Biochemist: How does the starting nanobody sit on its target, a virulence factor domain-containing protein from Pseudomonadota?

Target: MEKVIVCWRDVPAQVIIKHRRKRATVELSERFQKAIDKAAMRAGKADSDAYMEDWCRRSSPHAGVGSLEDIAKNVADSIESDYSDDVLSKMVADVGYRVR

Starting nanobody: QVQLVESGGGLVQVGGSLRLSCVVSGSIFRISPIGWYRQAPGKRREMVADIFLTGTAIYAGSVKGRFTISRDNAKKTSYLQMNNVKPEDTGVYYCRLMYAQSYWGQGTQVTVSS

Structure prediction before any mutation:
Amino acid sequence: MEKVIVCWRDVPAQVIIKHRRKRATVELSERFQKAIDKAAMRAGKADSDAYMEDWCRRSSPHAGVGSLEDIAKNVADSIESDYSDDVLSKMVADVGYRVR
Amino acid sequence: QVQLVESGGGLVQVGGSLRLSCVVSGSIFRISPIGWYRQAPGKRREMVADIFLTGTAIYAGSVKGRFTISRDNAKKTSYLQMNNVKPEDTGVYYCRLMYAQSYWGQGTQVTVSS
Repeated sequence: MEKVIVCWRDVPAQVIIKHRRKRATVELSERFQKAIDKAAMRAGKADSDAYMEDWCRRSSPHAGVGSLEDIAKNVADSIESDYSDDVLSKMVADVGYRVR
Repeated sequence: QVQLVESGGGLVQVGGSLRLSCVVSGSIFRISPIGWYRQAPGKRREMVADIFLTGTAIYAGSVKGRFTISRDNAKKTSYLQMNNVKPEDTGVYYCRLMYAQSYWGQGTQVTVSS
């Protein structure tokens, strides 16, 4: 099965778990989109087309048990834990990139 | 599935006012940048205004001071208040939701008459 993380630069926004013709999607908490908005303003990417250029998808093979929904939720919970408010604030200051 | 529906277009006299609405429906709830674009016949679609989750709004120079973009997150709706309209404001107005990819509405016609 496939894990897809939808990001703006390095800031994640959405988790997608794909298996065969099925998928499950989990949106990350609102603080991630707020960080993206702030980072985009700092980067001078407030123009709509420039902003859209930095959306990307990061795909990787993934192994998990249970429903696609449970697997997606577990990945999202891990991302929520890994990206504290302090981490997101530093990413905003670094214009959407995670350097350290 | 995301759908955007514009409404409020129509005929308006030069110097008049009109309010456009864009309702977002479907599974995407997150408040992402919402923009308004317009296209006159034979011209390229151009940005009119964008509004971000933080409430920051950006305007095209040609509408600054005359148009106001707003959003009501509870209703998943964006508004474009058009004041002191000019003949060059005539066109089809589209809303755009910018989350991972662009989602577009069907457009609403605005015609400015003298």

Structural biologist: Numbering sequentially along each chain, CDR2 covers the target's helical Gln33 to Met41, CDR3 reaches its Tyr51, Met52 and Trp55, and CDR1 meets its Glu30. Structures and outcomes alike are predictions, with nothing measured in a lab. The best design so far is the reference.

Biochemist: What about L53T with Y99R?

Structural biologist: Binder Leu53 packs on target Gln33 and Lys34, while Tyr99 contacts target Ala13, Glu27 and Trp55. The candidate ranks higher and becomes the reference. Thr53 adds a hydrogen bond to target Asp37, and Arg99 forms a salt bridge with Glu27 and a hydrogen bond with Gln33. Either edit may suit this acidic surface.

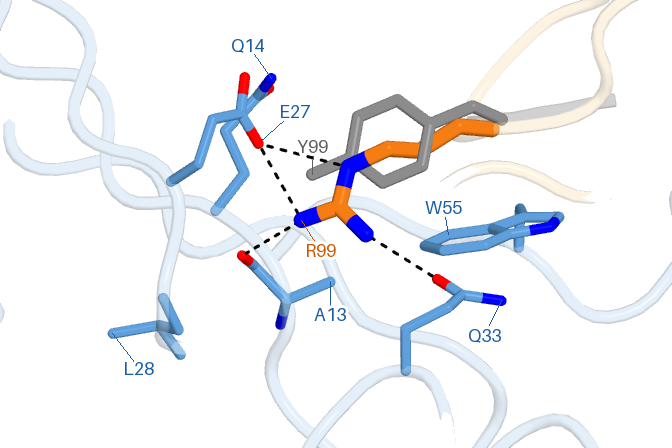
Y99R near target Glu27, Gln33 and Trp55, with the old side chain gray, the new orange and target residues blue. Dashes in these pictures mark polar contacts in a single prediction; some don't hold up in repeat predictions, and the text doesn't count them.

Biochemist: And I31S with T54S?

Structural biologist: Binder Ile31 rests on target Glu27 and Glu30, and Thr54 on target Lys38. This ranks far lower. The serines leave those partners for target Gln33 and, faintly, Asp37, probably lacking the bulk to reach them.

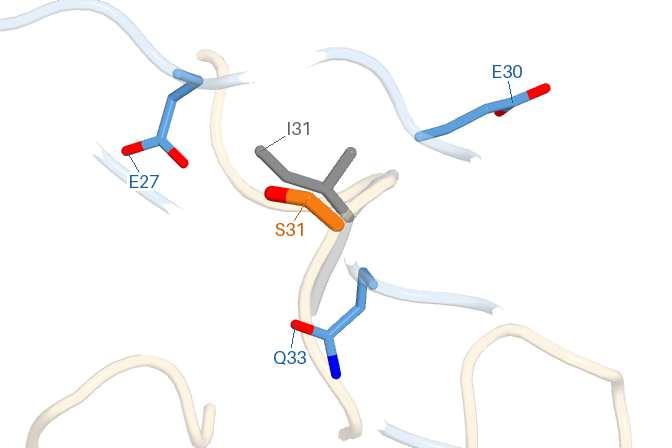
I31S near target Glu27, Glu30 and Gln33.

Biochemist: What do I28L and R96S do?

Structural biologist: Binder Ile28 touches target Glu27, and Arg96 pairs with target Asp49. The ranking hardly moves, so the reference stays. Leucine keeps its contact while serine has no stable partner, suggesting that salt bridge is dispensable.

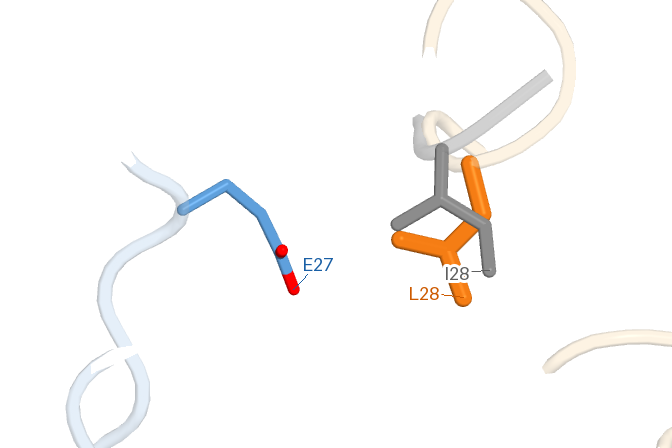
I28L beside target Glu27.

Biochemist: F52V, in CDR2?

Structural biologist: The binder's Phe52 lies against target Asp37, Met41, Ala46 and Tyr51. Predicted affinity is lower. Valine retains only Asp37, apparently too short to span this largely hydrophobic patch.

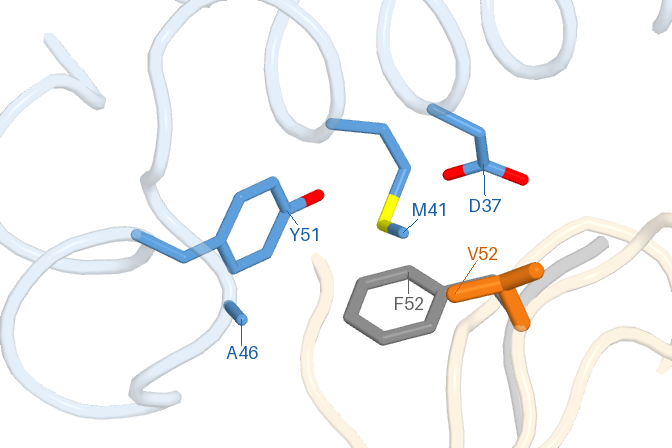
F52V among target Asp37, Met41, Ala46 and Tyr51.

Biochemist: And Q101D, in CDR3?

Structural biologist: Binder Gln101 only grazes target Met52 and Arg57. The candidate ranks better and is the new reference. Aspartate makes a salt bridge with Arg57, while binder Arg96 trades target Asp49 for Met52. The gain could come from the charge pair or from the loop resettling.

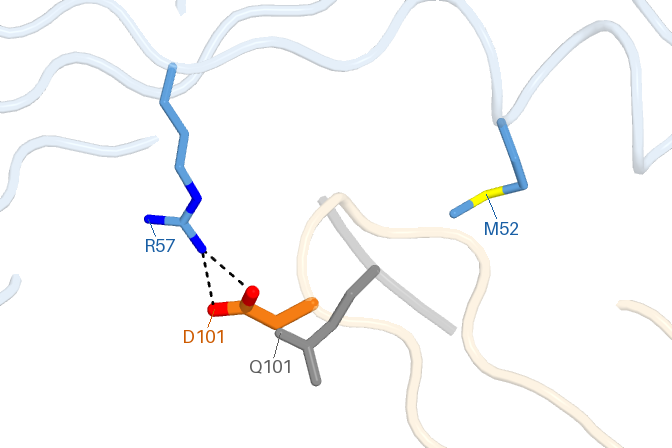
Q101D beside target Met52 and Arg57.

Biochemist: How about I34V with M98I?

Structural biologist: Binder Ile34 has no lasting target contact. Met98 packs on target Ser48, Tyr51 and Met52, with a backbone hydrogen bond to Trp55. The pair ranks worse. Val34 stays uninvolved, and Ile98 loses Ser48 and the backbone bond, so its branched shape may fit these surroundings less well.

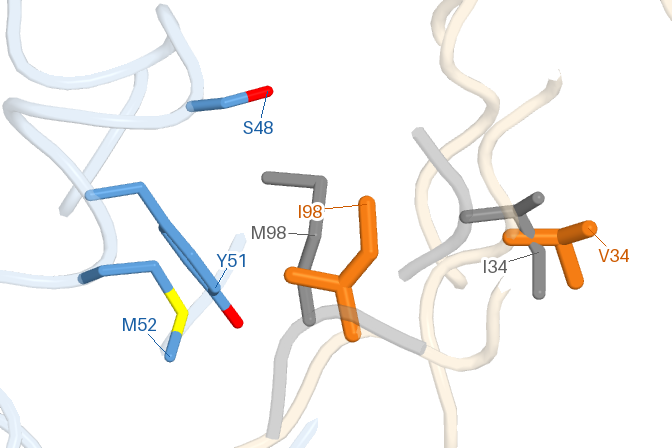
M98I and I34V, with target Ser48, Tyr51 and Met52.

Biochemist: F52D with S102K?

Structural biologist: Binder Phe52 covers the target's Met41 patch, and Ser102 brushes target Met52. This ranks far worse, with no reliable pose to interpret. A carboxylate beside target Asp37 could be repelled, though the lysine may also contribute.

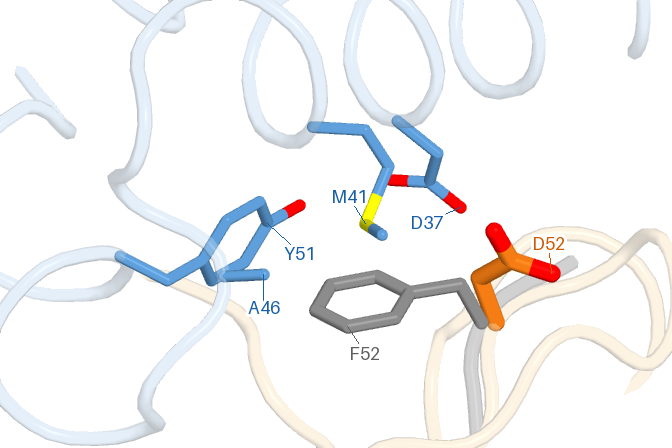
F52D, laid onto the earlier design's pose, near target Asp37, Met41, Ala46 and Tyr51.

Biochemist: What does P33I do?

Structural biologist: The binder's Pro33, in CDR1, touches target Gln33 and Tyr51. It ranks lower. Isoleucine keeps only Tyr51, and binder Phe52 loses touch with that ring, so the larger side chain may disturb its present neighbors.

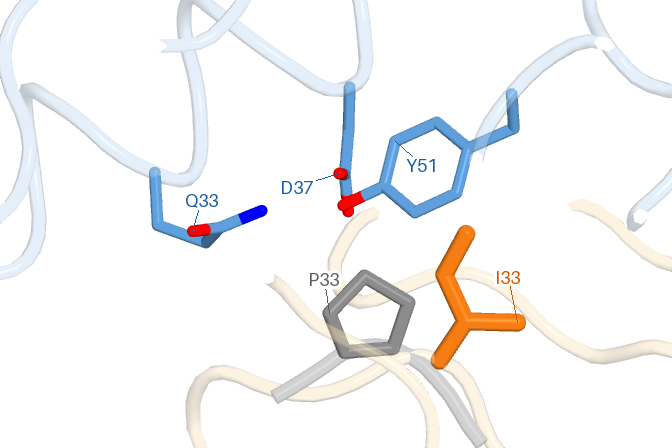
P33I near target Gln33, Asp37 and Tyr51.

Biochemist: And D50N with M98H?

Structural biologist: Binder Asp50 hydrogen-bonds to target Ser48, which Met98 also touches. Predicted affinity is much lower. Asn50 scarcely reaches Ser48, His98 keeps only target Tyr51 and Met52, and binder Tyr37 loses its Ser48 bond. That polar network probably matters, but the edits' shares are unclear.

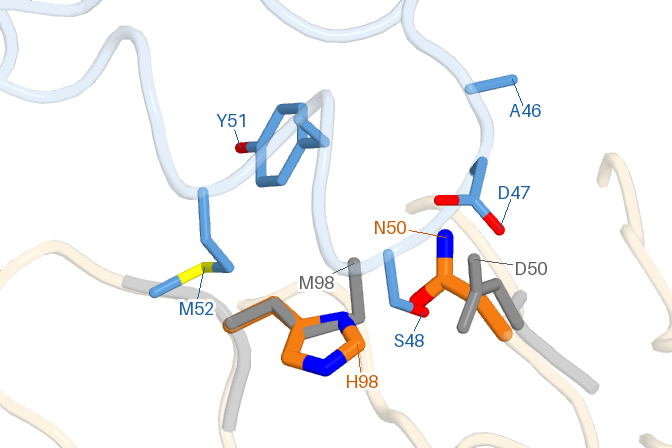
M98H and D50N near target Ser48, Tyr51 and Met52.

Biochemist: P33T with R96N?

Structural biologist: Binder Pro33 sits on target Gln33 and Tyr51, and Arg96 on target Met52. The candidate ranks much lower. No trustworthy pose emerges, so contacts cannot explain the drop.

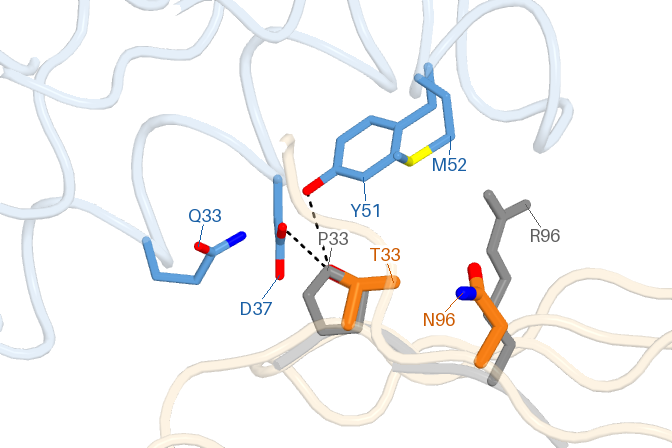
P33T and R96N, with target Gln33, Tyr51 and Met52.

Biochemist: What about I58F and A100V?

Structural biologist: Binder Ile58 contacts target Ala46, and Ala100 target Trp55. It ranks about level, leaving the reference in place. Phe58 adds target Asp47, and Val100 adds Val6 and Arg57. Extra packing here seems to bring little.

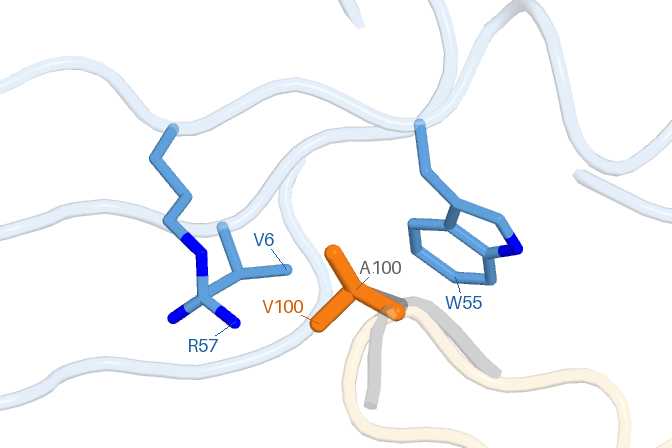
A100V near target Val6, Trp55 and Arg57.

Biochemist: I31V with F52S?

Structural biologist: Binder Ile31 lies on target Glu27 and Glu30, and Phe52 on the target's Met41 patch. This ranks far worse. Valine preserves its contacts, whereas serine holds only target Asp37, making the missing ring the likelier cause.

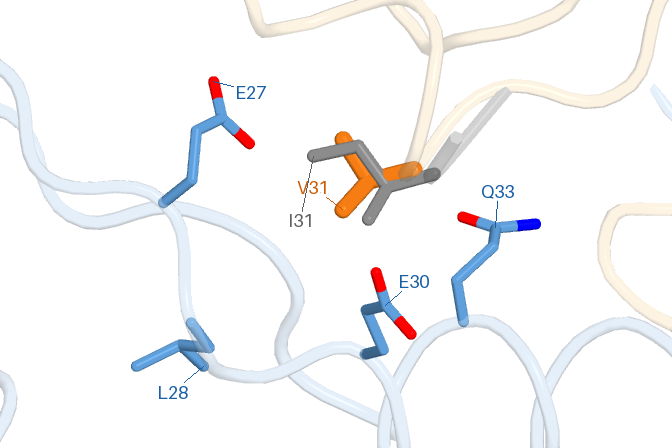
I31V near target Glu27, Glu30 and Gln33.

Biochemist: And M98I alone?

Structural biologist: Binder Met98 again spans target Ser48, Tyr51 and Met52 and bonds to Trp55. The candidate ranks far lower. Isoleucine gives up Ser48 and that backbone bond, so this edit could account for the earlier loss alongside I34V.

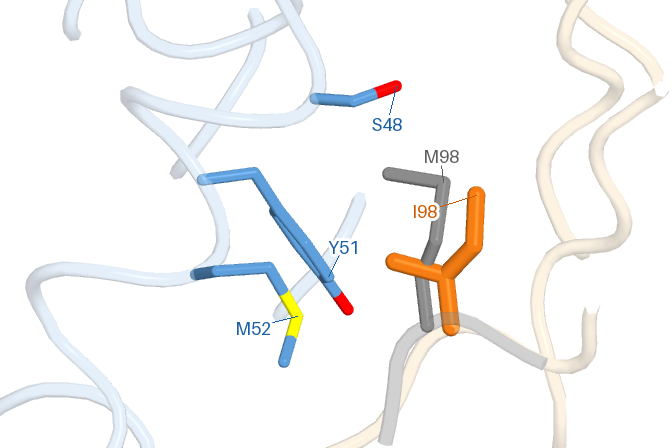
M98I near target Ser48, Tyr51 and Met52.

Biochemist: What about P33I and M98I together?

Structural biologist: Binder Pro33 and Met98 both touch target Tyr51. Predicted affinity is higher, and this becomes the reference, although each edit alone ranks lower. Both isoleucines pack on Tyr51, and binder Arg96 now hydrogen-bonds to target Ser48. Perhaps they fit jointly around the ring while the arginine makes up for the lost Ser48 contact.

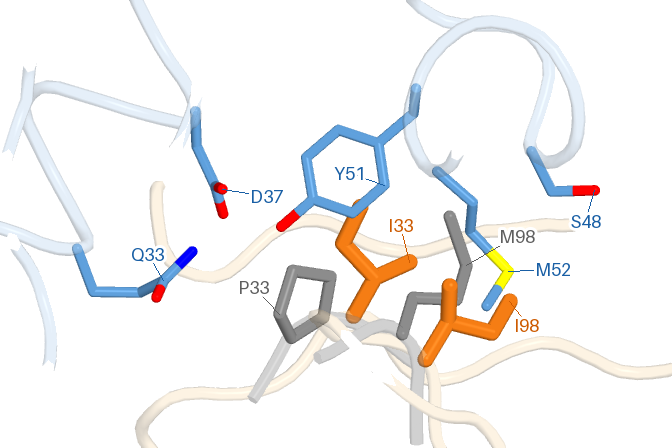
M98I and P33I around target Ser48, Tyr51 and Met52.

Biochemist: Then I98T with S102Y?

Structural biologist: Binder Ile98 packs on target Tyr51 and Met52, and Ser102 on Met52. It ranks much worse. The partners are unchanged, so they don't explain it. Threonine may be too polar here, or tyrosine too bulky.

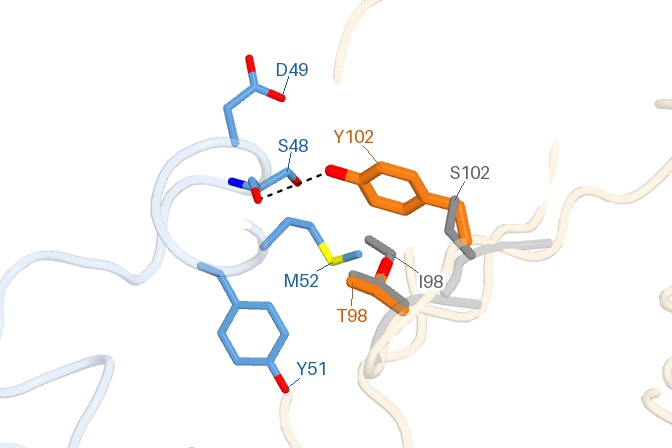
I98T and S102Y near target Tyr51 and Met52.

Biochemist: R99L?

Structural biologist: Binder Arg99 pairs with target Glu27, hydrogen-bonds to Gln33 and lies on Trp55. Predicted affinity is far lower, and the pose becomes uncertain. Leucine cannot form those polar side-chain bonds, which probably anchor CDR3.

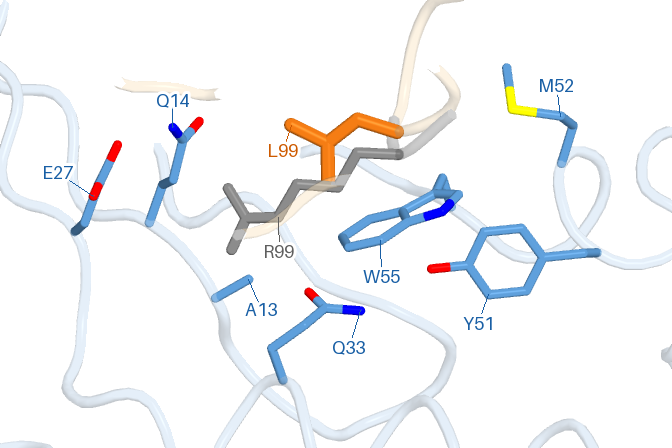
R99L near target Glu27, Gln33 and Trp55.

Biochemist: And F52L with T54S?

Structural biologist: Binder Phe52 meets target Asp37, Met41 and Ala46, and Thr54 meets target Lys38. The pair ranks far lower. Leucine keeps only Met41, serine leaves Lys38, and binder Thr56 and Ile58 lose Met41. Either shrinkage could loosen CDR2.

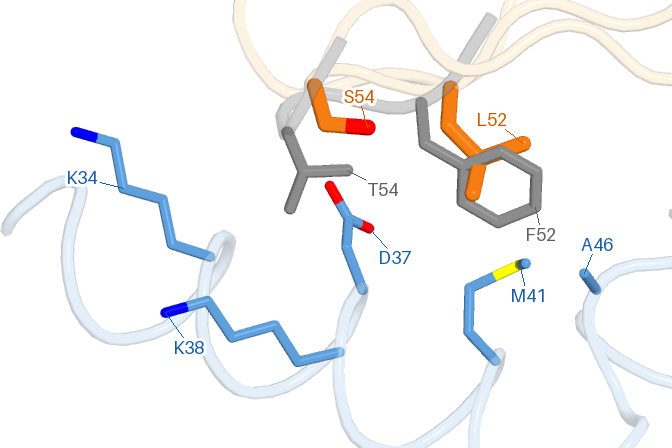
F52L and T54S near target Asp37, Lys38 and Met41.

Biochemist: What does D101T do?

Structural biologist: Binder Asp101 forms the salt bridge with target Arg57. The ranking is essentially unchanged, and the reference stays. Threonine merely skims target Met52, so the bridge seems optional, and the earlier gain may owe more to replacing glutamine.

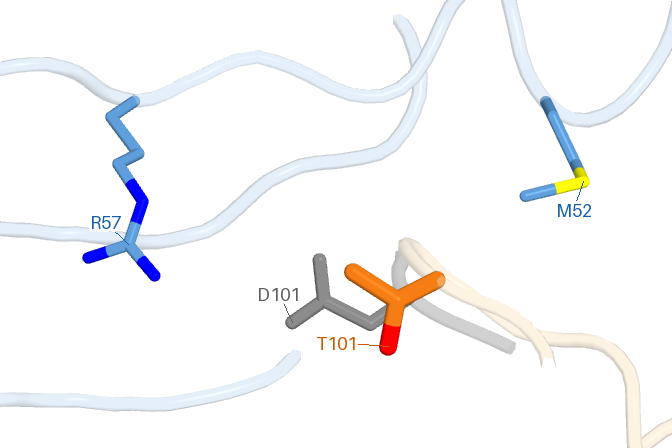
D101T beside target Met52 and Arg57.

Biochemist: Which design comes out best overall?

Structural biologist: The one carrying P33I, L53T, M98I, Y99R and Q101D. It ranks far higher than the start, with a confidently predicted interface.

Final nanobody: QVQLVESGGGLVQVGGSLRLSCVVSGSIFRISIIGWYRQAPGKRREMVADIFTTGTAIYAGSVKGRFTISRDNAKKTSYLQMNNVKPEDTGVYYCRLIRADSYWGQGTQVTVSS

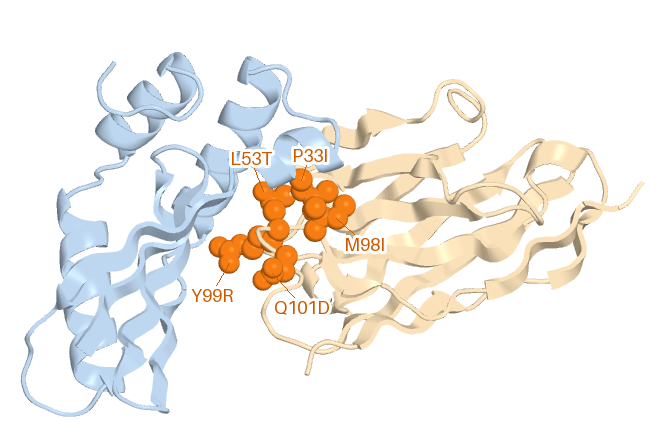
The final complex, target pale blue and binder pale orange, with side chains that differ from the start as orange spheres.

Biochemist: So what does this target want from a binder?

Structural biologist: The predictions favor an aromatic ring at binder position 52, over target Asp37, Met41 and Ala46, and arginine at 99, facing target Glu27, Gln33 and Trp55. They favor isoleucines at 33 and 98 against target Tyr51, but only as a pair. With less certainty, since these positions change only alongside others, they support keeping binder Thr53 by target Asp37, Thr54 by Lys38, Asp50 near Ser48 and a hydrophobic residue at 31. Binder position 101 accepts aspartate or threonine, and extra bulk at 58 and 100 adds little. They argue against shrinking or charging binder Phe52, removing the polar group at 99, or putting polar side chains at 33 and 98.